# Substitutions in an antibody Fv modelled against TatB

The starting design is an antibody Fv that sits across a loop and the adjoining helices of the bacterial preprotein translocase subunit TatB. All structures and binding effects described here come from computation, not experiment.

Target: MDSSVVDTRGLSCPQPVIKTINEIKKGEKKEITVLVDSDTARENISRALDAQGWKVLDVQPEDSGYKIKIGKK

Starting design: VH: QVQLVQSGAEVVKPGASVKVSCKASGYTITDYAMHWVRQAPGQGLEWIGSIYPKYGIINYAQKFQGRATLTVDTSISTAYMELSRLRSDDTAVYYCTRVDYGRTPSMDVWGKGTTVTVSS VL: DIVMTQTPLSLSVTPGQPASISCKSSQSVLDSDGDNLLSWYLQKPGQSPQSLIYKASNRASGVPDRFSGSGSGTDFTLKISRVEAEDVGVYYCGQIMGLPHTFGSGTKVEIK

A model of the two together, with the target as the first chain:
């Protein structure tokens, strides 16, 4: 159970960032996959990760959005 | 006890600007989003925009884009809403309100409102 | 924009009788976790709004249990099982699913 999925599609800013950070703060996972439906949400999440000691591991286009893998630095 | 204390009533002329303050107490202002909502006399509630200082995220309703400016001074735990190029239909009570997106996703604390009257 | 439609626009209620208010959204406010991002607020005469219900059905802290919320997706209802004099005011539904955040036009509740 080293990964989880956070689905933020359909949510308005800043909710995608907040859901992602809340999953990180649970401290239970080494890797998190985040689903977003906009460039803005992807960029906001990427920017917020530095303060959490996390980084983007991979970004895959998916439909009209992105599937983002994140993990600890 | 969480409180939002707003600045006093303003009477301004058309074309001027107004800056309303909202001092937060009982919580850390950067940990929550601050929203601004107005209510014209006898009317309902209209969302203006939001700021989440911790993440640097600011949103405006389209009709206020370019006229409204939301800021936070974290050193004095105070949020500000500035509205420029005022016109008579901007006369309203302006509220600050906190949103807790985590536990209780709603506008859970409201200021008492600041009456802004735009009068020629 | 997500349009929030409240009915009725006003209610005149005999004290102790029930009241029911409908709110319909033009788009679903149900998120992928199954939470309805729909809230109810009360604005008492001369006061700022106060939170009553969040996530469609959860009472905010300090709200009496005579208030209940129900519904999902696009159709929501606020019920007051026994209206009291302190319940007078304007009730608003509001959503934070989409931007801009939007509110219903309000339902004025009066005592006759």
């Amino acid at each position: 159970m080293d990964s989880s999925v956070v689905d933020t599609r359909g949510l308005s800013c800043p909710q995608p960032v907040i859901k992602t950070i809340n999953e990180i703060k649970k401290g239970e996972k080494k890797e998190i996959t985040v689903l977003v439906d906009s460039d803005t949400a992807r960029e906001n999440i990427s920017r917020a990760l530095d303060a959490q000691g996390w980084k983007v591991l991979d970004v895959q286009p998916e439909d009209s959005g992105y599937k983002i893998k994140i993990g600890k630095k | 006890q969480v409180q939002l204390v707003q600045s006093g009533a303003e009477v301004v002329k058309p074309g001027a600007s107004v800056k309303v303050s909202c001092k937060a107490s009982g919580y850390t202002i950067t940990d929550y989003a601050m929203h601004w909502v107005r209510q014209a006399p006898g009317q309902g509630l209209e969302w203006i925009g939001s700021i989440y200082p911790k993440y640097g995220i600011i949103n405006y309703a389209q009709k206020f884009q370019g006229r409204a400016t939301l800021t936070v001074d974290t050193s004095i735990s105070t949020a500000y809403m500035e509205l420029s190029r005022l016109r008579s239909d901007d006369t309203a009570v302006y509220y600050c309100t906190r949103v807790d997106y985590g536990r209780t996703p709603s506008m859970d604390v409201w200021g008492k409102g600041t009456t802004v009257t735009v009068s020629s | 924009d997500i349009v929030m439609t409240q009915t009725p626009l006003s209610l005149s209620v005999t004290p102790g009788q029930p009241a029911s208010i409908s709110c319909k959204s033009s788009q679903s406010v149900l998120d992928s976790d199954g939470d309805n991002l729909l809230s109810w607020y009360l604005q008492k005469p001369g006061q700022s709004p106060q939170s009553l219900i969040y996530k469609a059905s959860n009472r905010a802290s300090g709200v009496p249990d005579r208030f209940s919320g129900s519904g999902s997706g696009t159709d929501f209802t606020l019920k007051i099982s026994r209206v009291e004099a302190e319940d007078v005011g304007v009730y608003y539904c509001g959503q934070i699913m989409g931007l801009p955040h939007t509110f219903g036009s309000g339902t004025k509740v009066e005592i006759k």

Binder residues carry HC (heavy chain) or LC (light chain), and unprefixed residues belong to the target. Numbering is sequential along each chain. The HC covers P14 and the helical residues V17, I18 and I21, while the LC lies along the loop from D7 to S12 and forms salt bridges with K19. Each step modifies the reference, meaning the best design so far.

## 1. HC K54E/Y101F and LC M97H/L99I

HC K54 lies near the like-charged K25, and HC Y101 touches P14, Q15 and I18. LC M97 spans G10 to S12, and LC L99 rests against S12. The predicted effect of these substitutions on binding is roughly neutral, so the reference stays.

In a shifted pose, HC F101 retains P14 and I18, LC H97 hydrogen-bonds to S12, and LC I99 grazes C13. The repulsion at K25 disappears, but so does the LC D31 salt bridge to K19, and the changes may cancel.

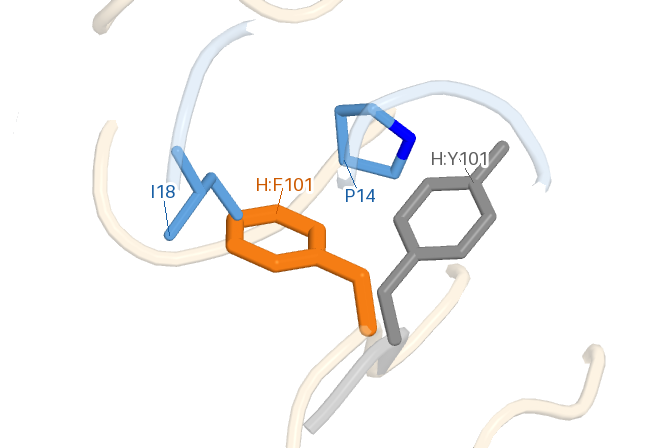
HC Y101F beside P14 and I18, with the old binder laid onto the new pose (old side chain gray, new orange, target residues blue). Dashes in these pictures mark polar contacts in a single prediction; the text follows the consensus of the predictions, so the two can differ.

## 2. HC Y52F and LC M97R

HC Y52 contacts P14 and I18, while LC M97 lies against G10 and L11 and hydrogen-bonds to S12. Compared with the reference, the variant shows a predicted loss of affinity.

It cannot be placed reliably. The missing hydroxyl or the added positive charge could be responsible.

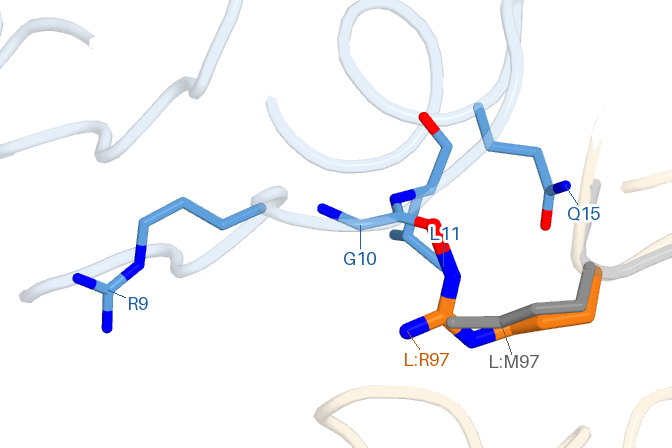
LC M97R near R9, G10, L11 and Q15.

## 3. HC Y101H and LC S32M/D33G/L99F

HC Y101 covers P14, Q15 and I18. LC S32 bonds to the D7 backbone, LC D33 pairs with K19, and LC L99 touches S12. The computed outcome is strongly negative for binding.

No dependable pose emerges. Removing both a hydroxyl and a carboxylate may cost the LC its polar attachments.

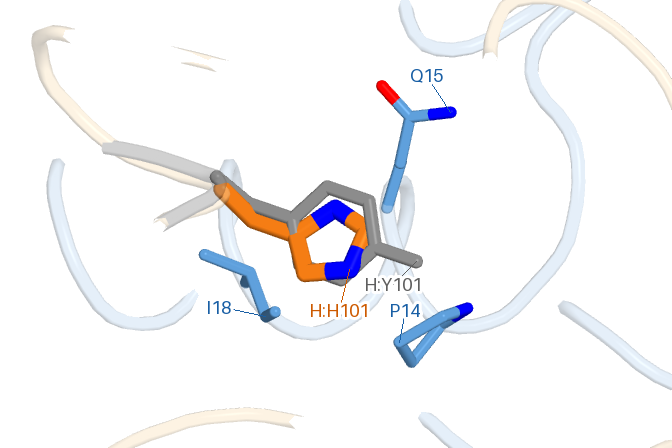
HC Y101H, laid onto the earlier pose, with P14, Q15 and I18.

## 4. HC Y52P/I57N

Both original residues meet P14, with HC Y52 also reaching I18 and HC I57 reaching V17 and N44. This binder is predicted to underperform the reference by a wide margin.

Its placement is uncertain. Proline removes an aromatic ring and restricts the backbone, which could distort CDR-H2.

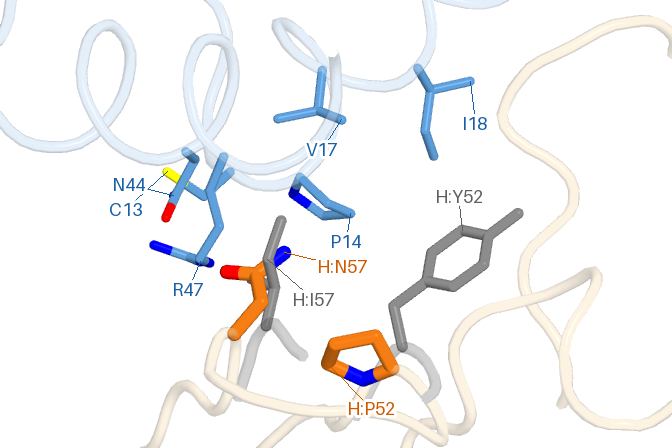
HC Y52P/I57N, laid onto the earlier pose, near P14, V17, I18 and N44.

## 5. HC Y55M/Y101D and LC D31E/S32Y

HC Y55 lies over V17, I18 and I21, and HC Y101 over P14, Q15 and I18. LC D31 pairs with K19, and LC S32 bonds to D7. The variant is expected to bind far less avidly than the reference.

The model settles on no clear pose. Losing two rings from the helix while enlarging two CDR-L1 residues may disturb both sides of the interface.

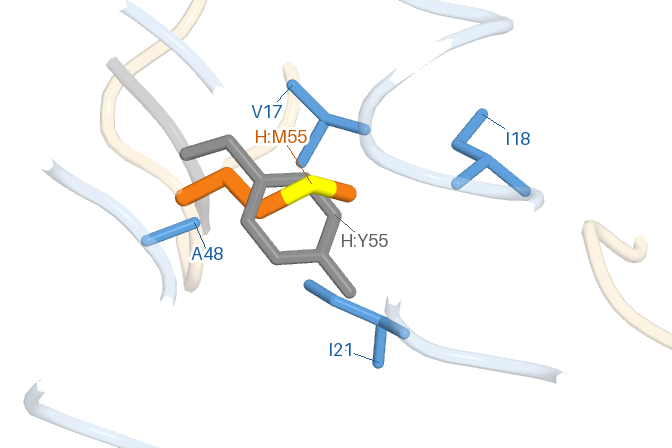
HC Y55M with V17, I18, I21 and A48.

## 6. HC Y55R/N59S and LC L37I/G98I

HC Y55 covers the nonpolar helix face, and HC N59 bonds to the C13 backbone. LC L37 brushes L11 and Q15, and LC G98 brushes S12. The predicted effect on binding is a large reduction.

The new contacts cannot be trusted. Arginine plausibly suits this nonpolar patch poorly, particularly with K25 nearby.

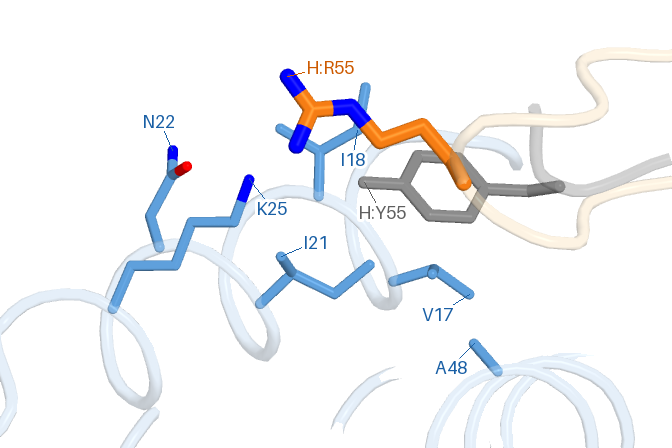
HC Y55R near V17, I18, I21 and K25.

## 7. HC I57L/Y101D and LC L99Y

HC I57 touches P14, V17 and N44, HC Y101 touches P14, Q15 and I18, and LC L99 meets S12. This binder shows a predicted gain in affinity and becomes the reference.

The pose shifts. HC L57 keeps the same partners, HC D101 touches P14 and bonds to Q15 through its backbone, and LC Y99 reaches C13 and T40. HC N59 now bonds to N44, and LC S32 to the backbone of R9 and G10. These additions may outweigh the lost salt bridge from LC D31 to K19. HC Y101D also appears in step 5, so its value cannot be separated from its companions.

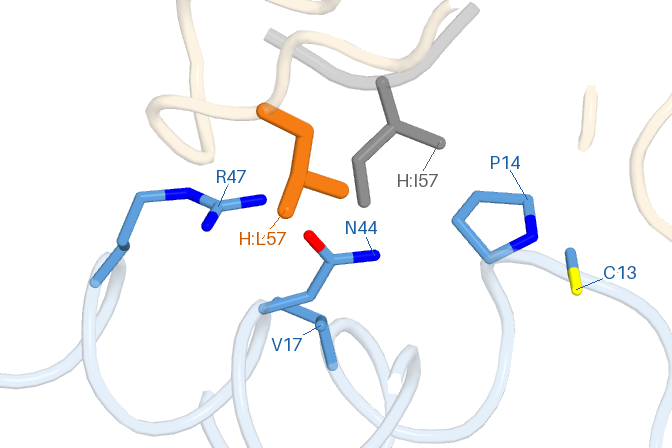
HC I57L with P14, V17 and N44.

## 8. HC Y52A/Y55R and LC M97R

HC Y52 rests on P14 and HC Y55 on V17, I18 and I21. LC M97 touches S12 and shares a backbone hydrogen bond with C13. The computed outcome is sharply negative for binding.

No pose is well supported. Removing both CDR-H2 rings probably leaves the nonpolar helix face poorly covered.

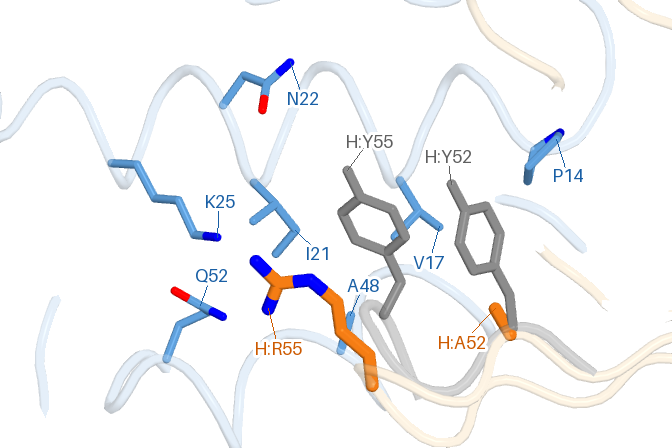
HC Y52A/Y55R, laid onto the earlier pose, near P14, V17, I21 and K25.

## 9. HC G56F/D101M and LC D31Y

HC G56 has no stable contact, HC D101 meets P14 and Q15, and LC D31 touches L11. In the model, this variant falls far short of the reference in binding.

Its position is unresolved. The new rings may crowd the interface, or the loop may need glycine's flexibility.

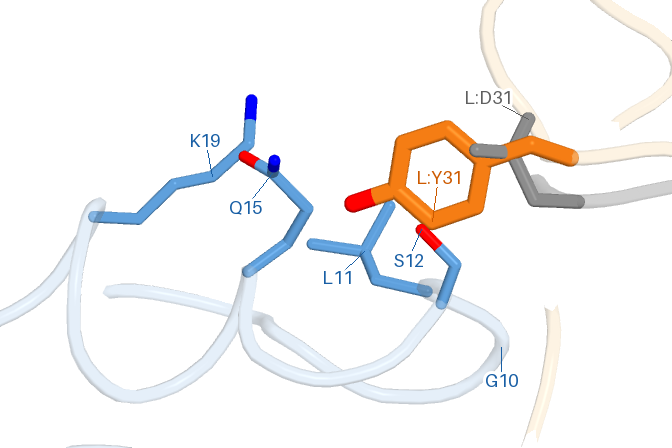
LC D31Y, laid onto the earlier pose, near L11, S12, Q15 and K19.

## 10. HC G56R/L57F and LC L37Y/Y99W

HC G56 makes no lasting contact, while HC L57 meets P14, V17 and N44. LC L37 touches S12, and LC Y99 touches C13 and T40. The variant is expected to bind much less avidly.

It adopts no reliable pose. Every substitution adds bulk, so crowding is a reasonable inference.

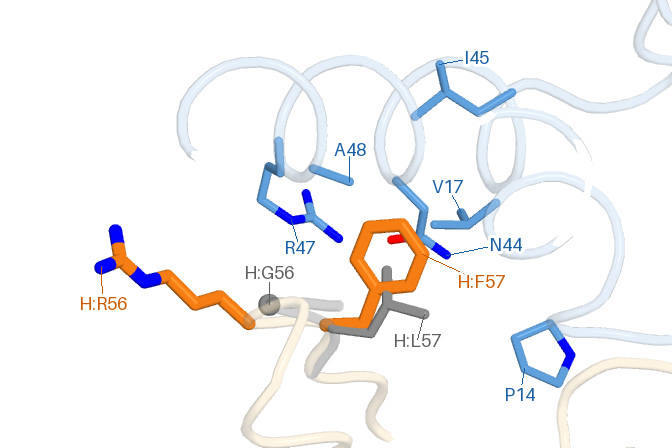
HC G56R/L57F, laid onto the earlier pose, near P14, V17, N44 and R47.

## 11. HC G102D and LC I96L

HC G102 has no regular partner, and LC I96 only skims S12 and C13. The predicted effect on binding is an improvement, and both substitutions enter the reference.

HC D102 grazes I18, LC L96 skims the same residues as before, and HC Y52 loses P14. These contacts do not explain the gain.

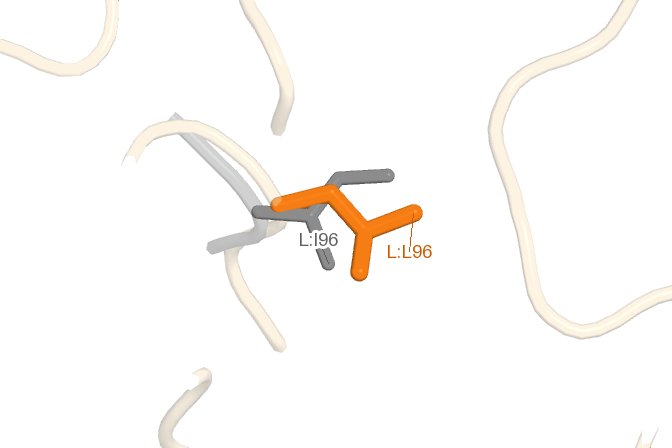
LC I96L, with no target residue close enough to be drawn.

## 12. HC P53A/L57D/P105Y and LC D35N

Of the residues replaced, only HC L57 consistently touches the target, at P14, V17 and N44. The variant shows a gain in computed affinity and becomes the reference.

HC D57 retains only V17, HC Y105 brushes S12 and Q15, and HC A53 and LC N35 make no firm contact. HC Y52 and HC D101 now reach I18, and HC Y55 bonds to N22, while the LC gives up packing at L11 and T40. The benefit may therefore be indirect, through better seating on the helix.

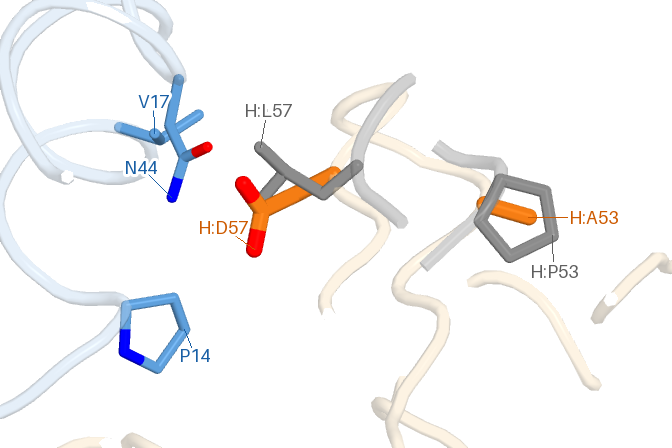
HC P53A/L57D with P14, V17 and N44.

## 13. HC Y55E and LC D31Y/M97R

HC Y55 covers I18 and I21 and bonds to N22. LC D31 skims G10 to S12, and LC M97 holds S12 and C13. The computed outcome for binding is heavily negative.

The complex is poorly defined. Glutamate probably cannot replace the ring's nonpolar surface, although all three positions have also featured in earlier losses.

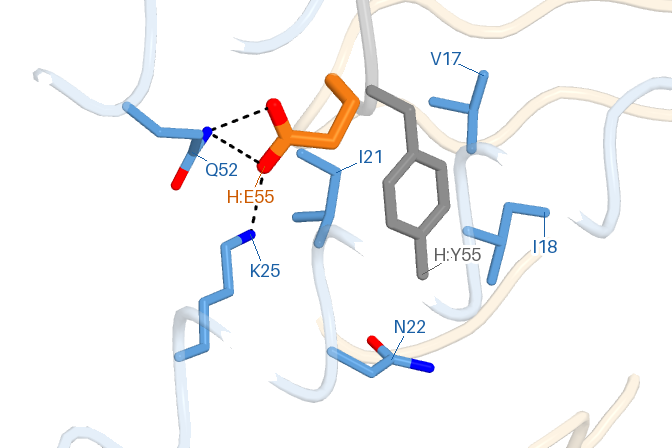
HC Y55E near I18, I21, N22 and K25.

## 14. HC D57L/D101Y/Y105T and LC M97R

HC D57 touches V17, HC D101 meets P14, Q15 and I18, and HC Y105 brushes S12 and Q15. LC M97 holds S12 and C13. This binder is predicted to underperform the reference.

HC L57 regains P14 and N44, HC Y101 keeps the same partners, and HC T105 disengages. LC R97 bonds to the G10 and L11 backbone in place of C13. The hydrogen bonds from HC Y55 to N22 and from HC I58 to R47 vanish, which may outweigh the recovered packing.

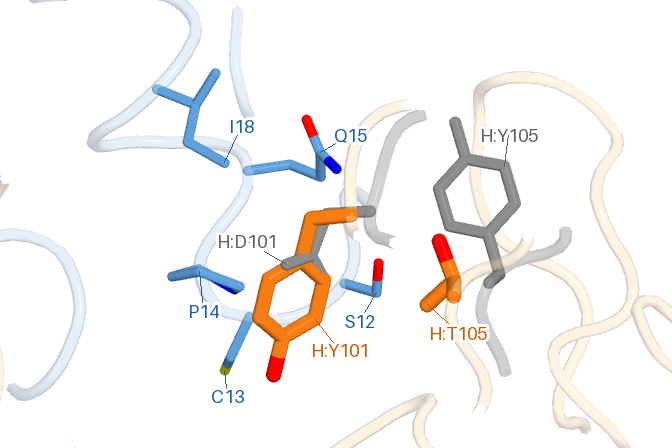
HC D101Y/Y105T near S12, P14, Q15 and I18.

## 15. HC N59E and LC S32N

HC N59 bonds to N44, and LC S32 to the backbone of R9 and G10. The variant is expected to bind less avidly than the reference.

LC N32 preserves those bonds, but HC E59 merely grazes T40 and N44, and LC M97 loses its bond to C13. This pattern suggests that the HC substitution is the costlier one.

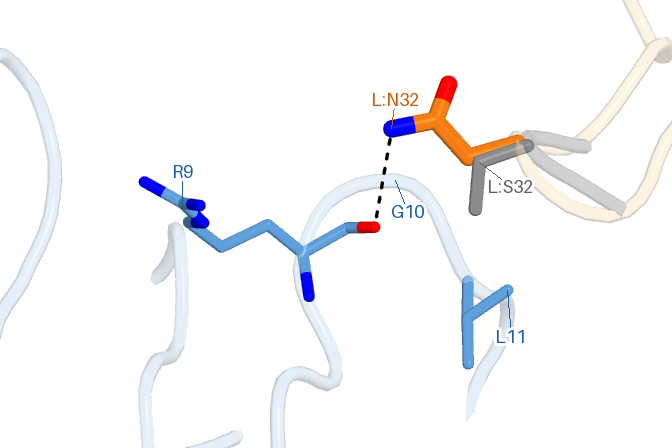
LC S32N with R9, G10 and L11.

## 16. HC Y105L and LC D31L/Y99V

HC Y105 brushes S12 and Q15, LC D31 skims G10 to S12, and LC Y99 rests against C13. The predicted effect on binding is a steep reduction.

LC L31 settles against L11, but HC L105 disengages and LC V99 scarcely reaches C13. HC Y52 trades I18 for P14, and HC Y55 loses its bond to N22. The smaller side chains may no longer support the reference's seating.

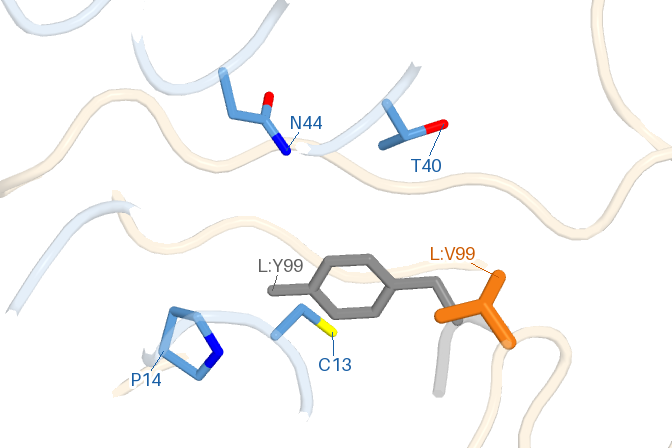
LC Y99V near C13, P14, T40 and N44.

## The final design and what the target favors

The best design is that of step 12, which accumulates steps 7, 11 and 12. It carries HC P53A/I57D/Y101D/G102D/P105Y and LC D35N/I96L/L99Y. Its interface is modelled confidently, and it is predicted to bind far better than the start.

Final design: VH: QVQLVQSGAEVVKPGASVKVSCKASGYTITDYAMHWVRQAPGQGLEWIGSIYAKYGDINYAQKFQGRATLTVDTSISTAYMELSRLRSDDTAVYYCTRVDDDRTYSMDVWGKGTTVTVSS VL: DIVMTQTPLSLSVTPGQPASISCKSSQSVLDSDGNNLLSWYLQKPGQSPQSLIYKASNRASGVPDRFSGSGSGTDFTLKISRVEAEDVGVYYCGQLMGYPHTFGSGTKVEIK

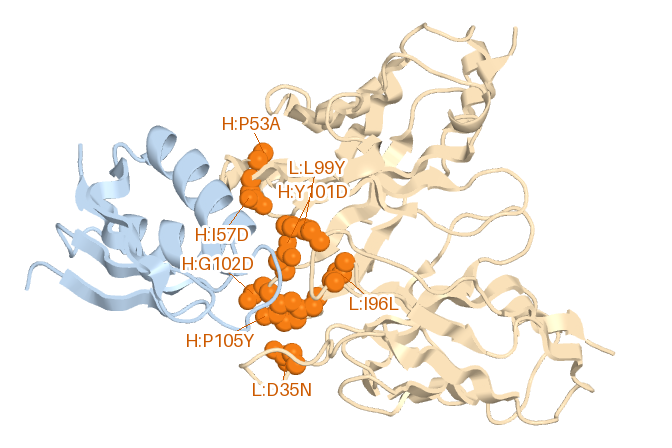
The final complex, with the target pale blue, the binder pale orange and side chains that differ from the start as orange spheres.

No substitution is tested alone, so these preferences are inferences. On the helix, the predictions favor tyrosines at HC 52 and HC 55 over I18 and I21, with the latter also bonding to N22. They favor asparagine at HC 59 for N44, alongside the backbone bond from HC I58 to R47. Aspartate serves at HC 57 against V17 and at HC 101 against P14, Q15 and I18, so nonpolar target residues do not always require nonpolar partners.

Along the target loop, the predictions favor a small polar residue at LC 32 for the R9 and G10 backbone, leucine at LC 37 against S12, methionine at LC 97 for S12 and C13, and tyrosine at LC 99 against C13. Changes to avoid are arginine at LC 97, bulk at HC 56, and replacement of HC Y52, HC Y55 or LC D31, since every variant containing one of these is predicted to bind more weakly than its reference.